Redesigning a minibinder for a DUF6291 protein

The target is a DUF6291 domain-containing protein from Eubacteriales.

Target sequence: MRNEKKSFLIYFDNAPMINGLPPEQRGWLFSALLDYGSRVSRENLTSETALSLYPQLDSQAQMVFRFIASTIDRDTQRWLQRQRAGEERRRTREGERPSSSAACSAQALQEQAERERLRRVLELSKGIQ

Starting binder: SEDVEELKRLFAEYLSESVMKGLRDVDDPDALKAVFLYMVARFGRTAKSEEELKRLKEWAKKAKKVLRRLQ

Predicted structure:
């Protein structure tokens, strides 16, 4: 029927916040994120209600959890939308060939533009490190 | 901590209320610096237009001035 989401992304831009935590808190945070990410696609769980499940996180680690969980939530919603769209195409297109277009070249251009923008913006954060 | 509250108002221009709740009890300048670095990278990477990037640049300039006063 429906597959469970089996992974989530941790983005490189999370590094400043994670690296600001003591190593022990990074460990607790990692475990909390794995638990949260494994549940959020199949449970009515939000970052707010989930924090009580992770009492080892201090206040700064809870802040970092909220930032990363917001990204997990967004990515999970996008994944769920794709699952629903795929199920509807199968249900409504039974007996028809699939029709869709790949946007691989548009994705590559977007990734190149993203890297160029990141370089420009990182110059503005110089001097804060 | 007037500078801390100013910085949090700047952060709130981009962050959801749920995320801002996590910042309520965080006043450590090093932690706020880490949030700033994250926001620049995150929103600079996802900006969809030159106009959005220009707004982020102006925002970052203001946030950097406040962060430097906290040092």
């Amino acid at each position: 029927m429906r597959n469970e989401k089996k992974s989530f992304l941790i983005y490189f831009d999370n590094a400043p916040m994670i690296n600001g935590l003591p190593p022990e808190q990074r460990g607790w945070l990692f475990s909390a994120l794995l638990d949260y990410g494994s549940r959020v696609s199949r449970e009515n769980l939000t970052s707010e209600t989930a924090l009580s499940l992770y009492p080892q996180l201090d206040s700064q680690a809870q802040m970092v959890f909220r930032f990363i969980a917001s990204t997990i939530d967004r990515d999970t919603q996008r994944w769920l939308q794709r699952q629903r769209a795929g199920e509807e195409r199968r249900r409504t297109r039974e007996g028809e060939r699939p029709s869709s277009s790949a946007a691989c070249s548009a994705q590559a251009l977007q990734e190149q533009a993203e890297r160029e923008r990141l370089r420009r913006v990182l110059e503005l954060s110089k001097g804060i490190q | 901590s007037e500078d801390v509250e100013e910085l949090k108002r700047l952060f709130a221009e981009y962050l959801s209320e749920s995320v801002m709740k996590g910042l309520r009890d965080v006043d450590d300048p090093d932690a706020l610096k880490a949030v700033f670095l994250y926001m620049v990278a995150r929103f600079g990477r996802t900006a969809k237009s030159e106009e959005e990037l220009k707004r982020l640049k102006e925002w970052a300039k203001k946030a950097k001035k406040v962060l430097r006063r906290l040092q």

Every structure and effect on binding here is computed, not measured, and reflects how a structure prediction model judges the interface.

Round 1. Q: What do the binder replacements A31S, L37Q, G44V and L56Y do? Ala31 touches target Gln60, Leu37 meets target Pro16, Ile128 and Gln129, and Gly44 and Leu56 make little or no contact. A: The variant scores far below the start. It has no reliable modelled placement, so the cause is unclear.

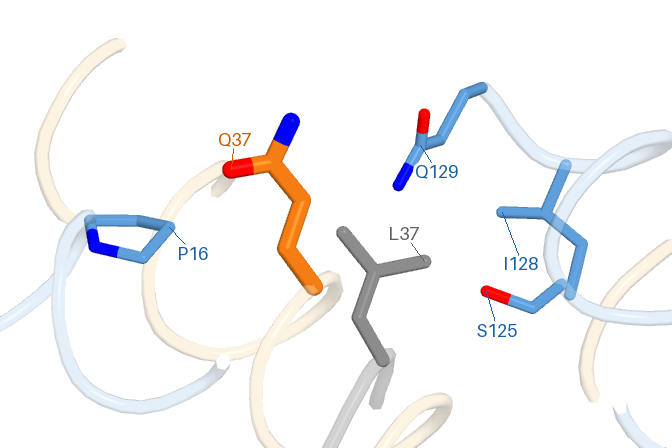
L37Q is shown with the old side chain gray, the new one orange, and target Pro16, Ile128 and Gln129 blue. Only one of the repeated predictions is pictured each time, with dashes for its possible hydrogen bonds; some don't hold up in repeat predictions, and the text doesn't count them.

Round 2. Q: How do Y38F and R45K fare? Binder Tyr38 rests against target Asp13, Met17 and Phe67, while binder Arg45 forms a salt bridge with that aspartate. A: They bring a large predicted loss and an uncertain binding position. Removing the hydroxyl or reshaping the charged group may upset polar contacts near Asp13.

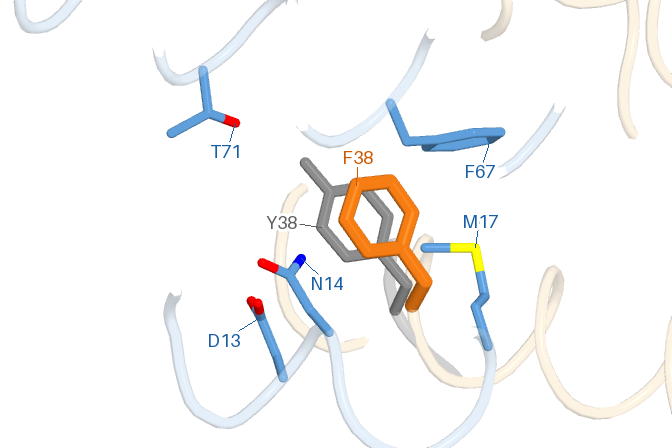
Y38F appears with target Asp13, Met17 and Phe67.

Round 3. Q: What about L15E, K33T, F36W and K57F? Binder Leu15 touches target Phe67, while binder Lys33, Phe36 and Lys57 meet the target's C-terminal tail at Leu124, Ile128 and Gln129. A: This set scores far below the best design so far, with no dependable docking. Charge beside Phe67 is one possible cost.

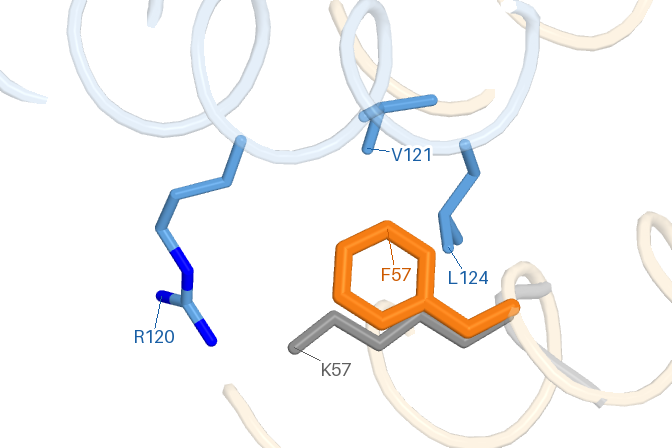
K57F is overlaid on the earlier pose, near target Arg120, Val121 and Leu124.

Round 4. Q: What does L37H do alone, replacing the leucine against target Pro16, Ile128 and Gln129? A: It scores level with the best design so far and is not kept. Histidine still touches Pro16 and Ile128, suggesting that this spot accepts a more polar side chain.

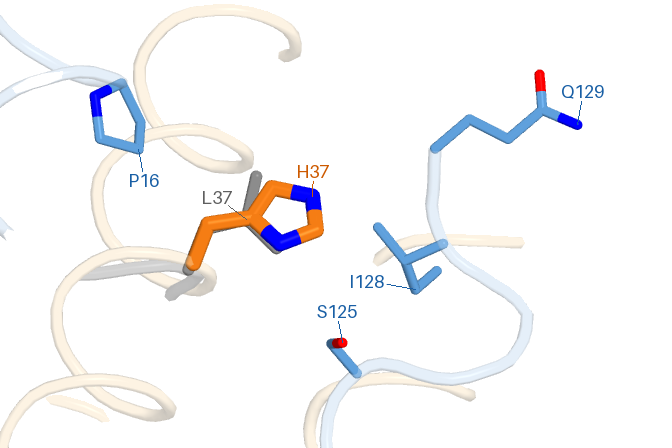
L37H sits among target Pro16, Ile128 and Gln129.

Round 5. Q: What follows from L23F, A31V, G44E and L67K? In order, the old residues touch target Met63 and Phe67, meet Gln60, graze Arg117 and Val121, and lean on Ile128. A: The predicted loss is large, and the complex is poorly defined. Bulkier side chains might crowd the interface.

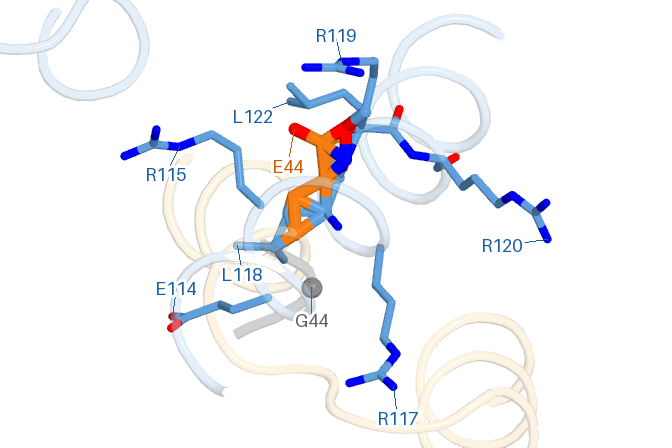
G44E is drawn with target Glu114, Arg117 and Leu118.

Round 6. Q: And L23A, A34N, Y38L and A41V? These binder positions together cover target Asp13, Pro16, Met17, Met63 and Phe67. A: The result scores far below the best design so far, without a trustworthy placement. Reshaping so much at once plausibly spoils the fit to this mostly hydrophobic patch.

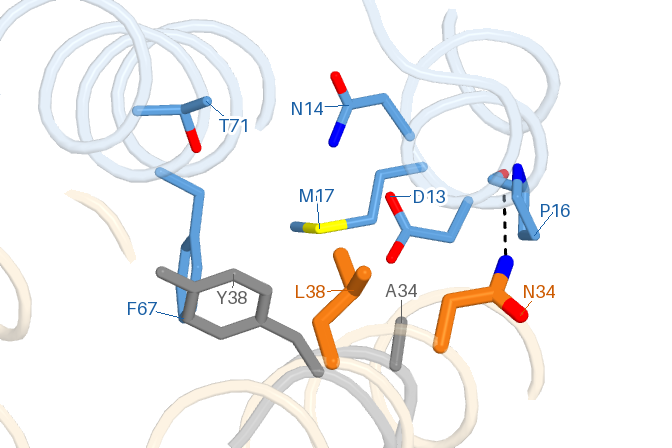
Y38L and A34N appear beside target Asp13, Pro16, Met17 and Phe67.

Round 7. Q: What happens with A31Q and L53M, where alanine touches target Gln60 and leucine touches target Arg120? A: A predicted loss follows. Both new residues keep those partners, but binder Val26 leaves target Met63, which may account for the drop.

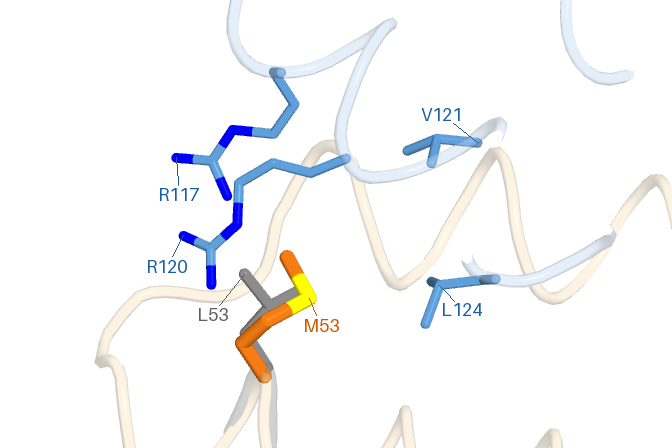
L53M is shown near target Arg117, Arg120 and Leu124.

Round 8. Q: How about K33M, G44A, R45P and L67I? Binder Lys33 and Leu67 touch target Ile128, Gly44 skims target Arg117 and Val121, and Arg45 pairs with target Asp13. A: They give a large predicted loss, with no clear binding arrangement. Proline cannot keep the salt bridge and may distort the binder's third helix, though its effect is not isolated.

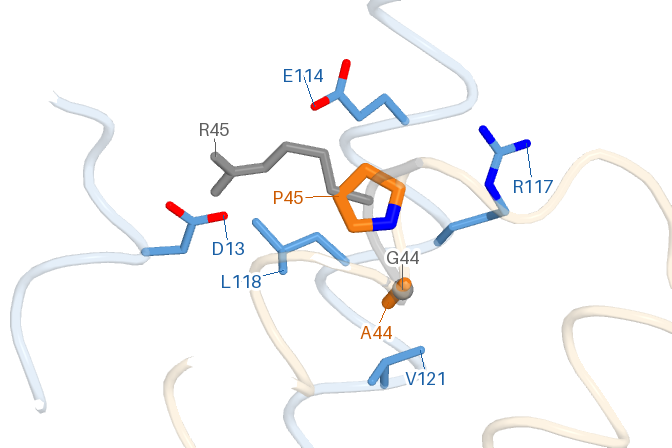
R45P and G44A are overlaid on the earlier pose with target Asp13, Arg117 and Val121.

Round 9. Q: What comes of S18A, K33Y, A47E and L53I? The first three positions make backbone-involving hydrogen bonds with the target's Arg66, tail and Arg117, respectively, and binder Leu53 touches target Arg120. A: The variant scores far below the best design so far. Its placement is too uncertain to reveal why.

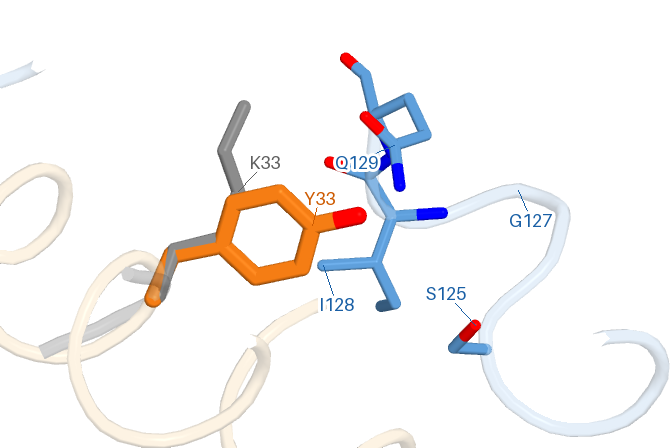
K33Y is superimposed on the earlier pose beside target Ile128 and Gln129.

Round 10. Q: Where do L15K, S18G, K21L and E50P lead? In order, the old residues touch target Phe67, hydrogen-bond to Arg66, brush Glu48 and Arg66, and pair with Arg120. A: They lead to a large predicted loss and an unresolved complex. Glycine and proline could weaken the binder's second and fourth helices.

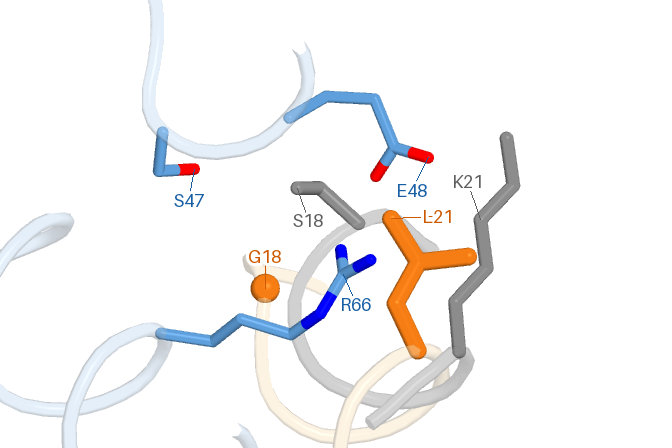
K21L and S18G are laid over the earlier pose with target Ser47, Glu48 and Arg66.

Round 11. Q: What do K21M, F36E, L37V and K64Y change? Binder Lys21 brushes target Glu48 and Arg66, while the other three positions all touch target Ile128. A: This combination scores far below the best design so far. No credible placement emerges, so contacts cannot explain it.

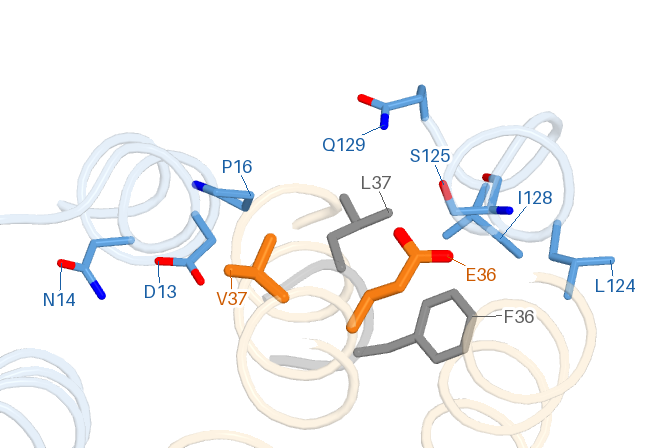
L37V and F36E are overlaid on the earlier pose near target Pro16, Leu124 and Ile128.

Round 12. Q: How do S18D, V35I, F36L and V40M compare? Binder Ser18 bonds to target Arg66, Val35 nestles among target Met17, Met63 and Phe67, and Phe36 and Val40 touch target Ile128 and Val121. A: The predicted loss is large, and the docking unreliable. Isoleucine might overfill position 35, but any of the four could be responsible.

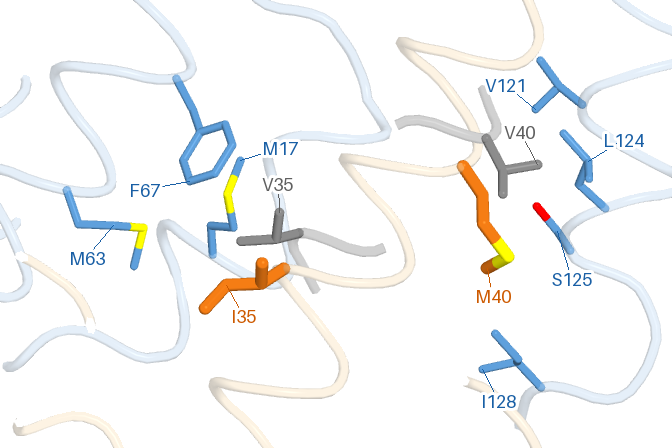
V40M and V35I appear with target Met17, Met63, Phe67 and Val121.

Round 13. Q: What about L37Q and L53I, replacing one leucine against the target's Pro16 and tail and another against its Arg120? A: The prediction is essentially unchanged, so the start remains the best design so far. Binder Gln37 keeps Pro16, Ile53 has no lasting partner, and binder Lys33 and Lys64 lose some tail contacts. Those contacts therefore seem dispensable.

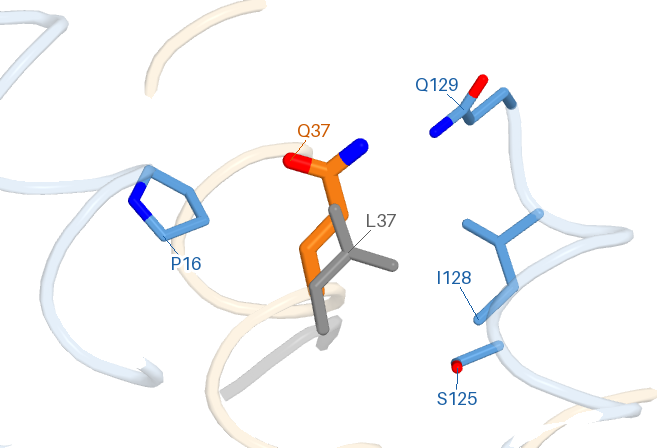
L37Q is drawn beside target Pro16, Ile128 and Gln129.

Round 14. Q: What happens with V19E and Y38N? Both old residues touch target Phe67, and the tyrosine also meets target Asp13 and Met17. A: The pair gives a predicted gain and becomes the best design so far. Binder Glu19 keeps Phe67 and hydrogen-bonds to target Ser70, while binder Asn38 keeps Met17 and bonds to the side chain and backbone of Asp13. Binder Ser18, Arg42 and Arg45 also gain contacts with target Ser47, Ser70 and Tyr11, respectively. Hydrogen bonds around the hydrophobic patch probably help, though neither replacement can take sole credit.

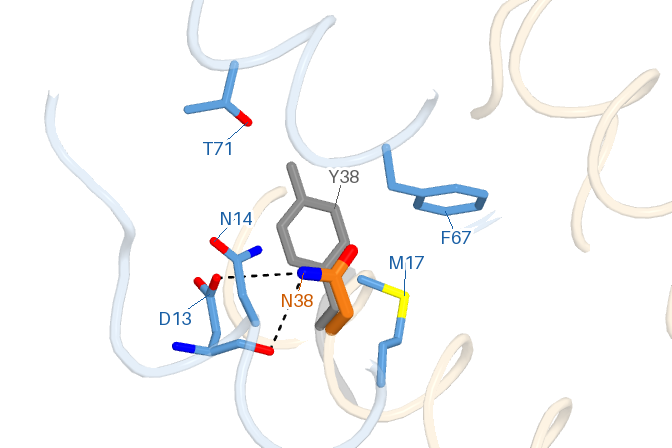
Y38N is shown with target Asp13, Met17 and Phe67.

Round 15. Q: What does F36Y do to this new design, adding a hydroxyl to the ring against target Ile128? A: It scores about the same and is set aside. Tyr36 makes no consistent contact and binder Leu56 leaves target Leu124, but binder Arg42 also escapes the like charge of target Arg74. These effects may cancel.

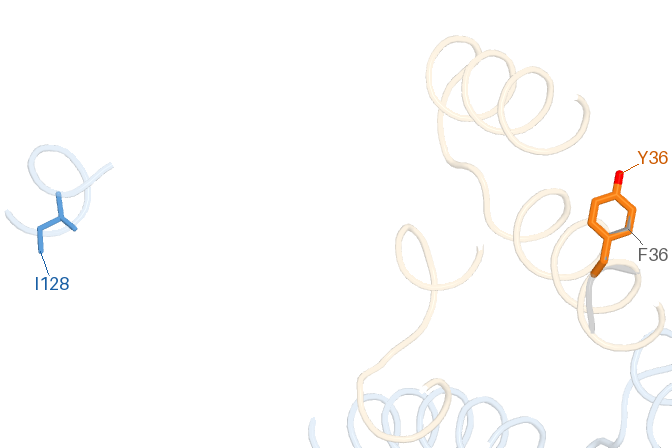
F36Y appears with target Ile128.

Round 16. Q: How do V35A, F36Y, E50K and K64R fare together? Binder Val35 touches target Met63 and Phe67, Glu50 pairs with target Arg120, and Phe36 and Lys64 meet target Ile128, the lysine also bonding to target Lys126's backbone. A: They score above the best design so far, and all four carry forward. The binder shifts: Ala35 keeps Phe67, binder Ala31 gains target Gln60, and the other replaced residues make little or no contact. Further tail contacts fade. Since F36Y alone is neutral, the others likely matter, perhaps through the smaller residue at 35.

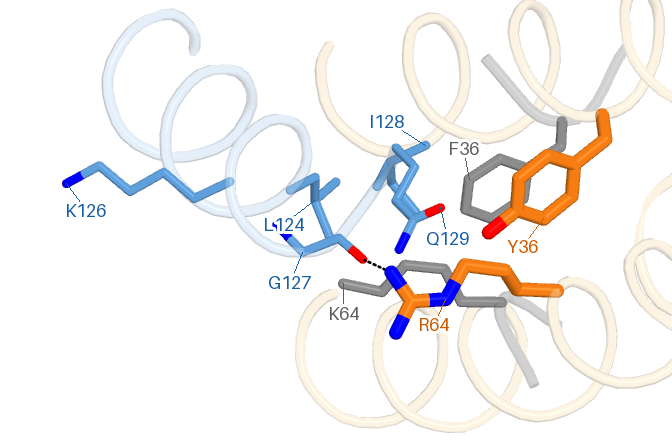
K64R and F36Y are drawn near target Leu124, Lys126 and Ile128.

Round 17. Q: What follows from A41G, which trims the alanine resting on target Asp13? A: It yields a predicted gain and is kept. Glycine only grazes Asp13, and the binder shifts again. Its Glu19 now rests against target Arg66 and its Asn38 against target Phe67. In exchange, binder Ala31 leaves target Gln60, Asn38 loses a hydrogen bond to Asp13, and binder Lys21 nears the like-charged Arg66. Removing the methyl group may let the helices settle more snugly.

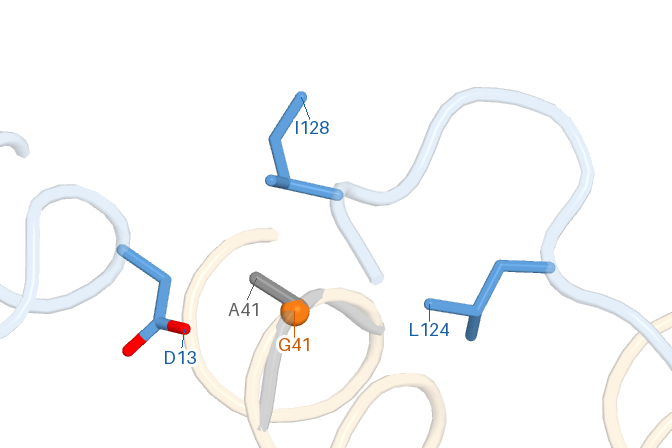
A41G is shown with the old binder laid onto the new pose, near target Asp13, Leu124 and Ile128.

The overall best design carries V19E, V35A, F36Y, Y38N, A41G, E50K and K64R. It scores far above the start, with a confidently predicted interface.

Final binder: SEDVEELKRLFAEYLSESEMKGLRDVDDPDALKAAYLNMVGRFGRTAKSKEELKRLKEWAKKARKVLRRLQ

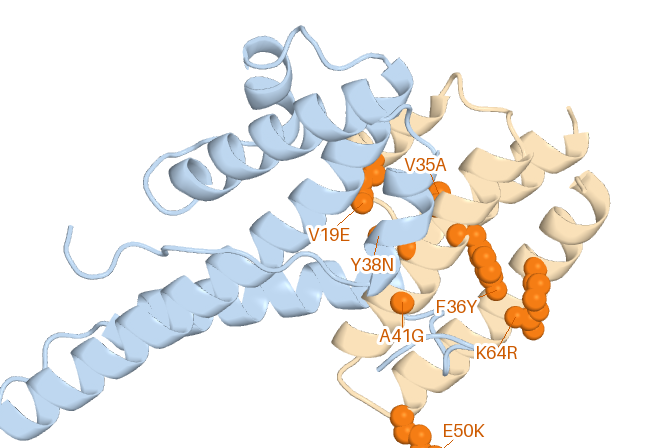
The whole final complex shows the target in pale blue and the binder in pale orange, with changed side chains as orange spheres.

What does this target want? The predictions favor covering its Phe67, Met63, Met17 and Pro16 with nonpolar binder residues: leucines at 15 and 23, and small alanines at 34 and 35. Binder position 37 also touches Pro16 but tolerates histidine or glutamine.

Around that patch, the favored design is polar. Binder Ser18 bonds to target Ser47 and Arg66, Glu19 bonds to target Ser70, and Lys21 and Arg45 form salt bridges with target Glu48 and Asp13. A compact asparagine fits at 38 and glycine at 41, the latter being the only replacement with a predicted gain on its own.

Binder Val40 and Leu56 touch target Leu124, but gripping the very end of the tail looks optional. The predictions argue against prolines in the binder's helices, charge at position 15 and extra bulk at 23, 34, 35 or 41, although each warning comes from rounds with several replacements at once.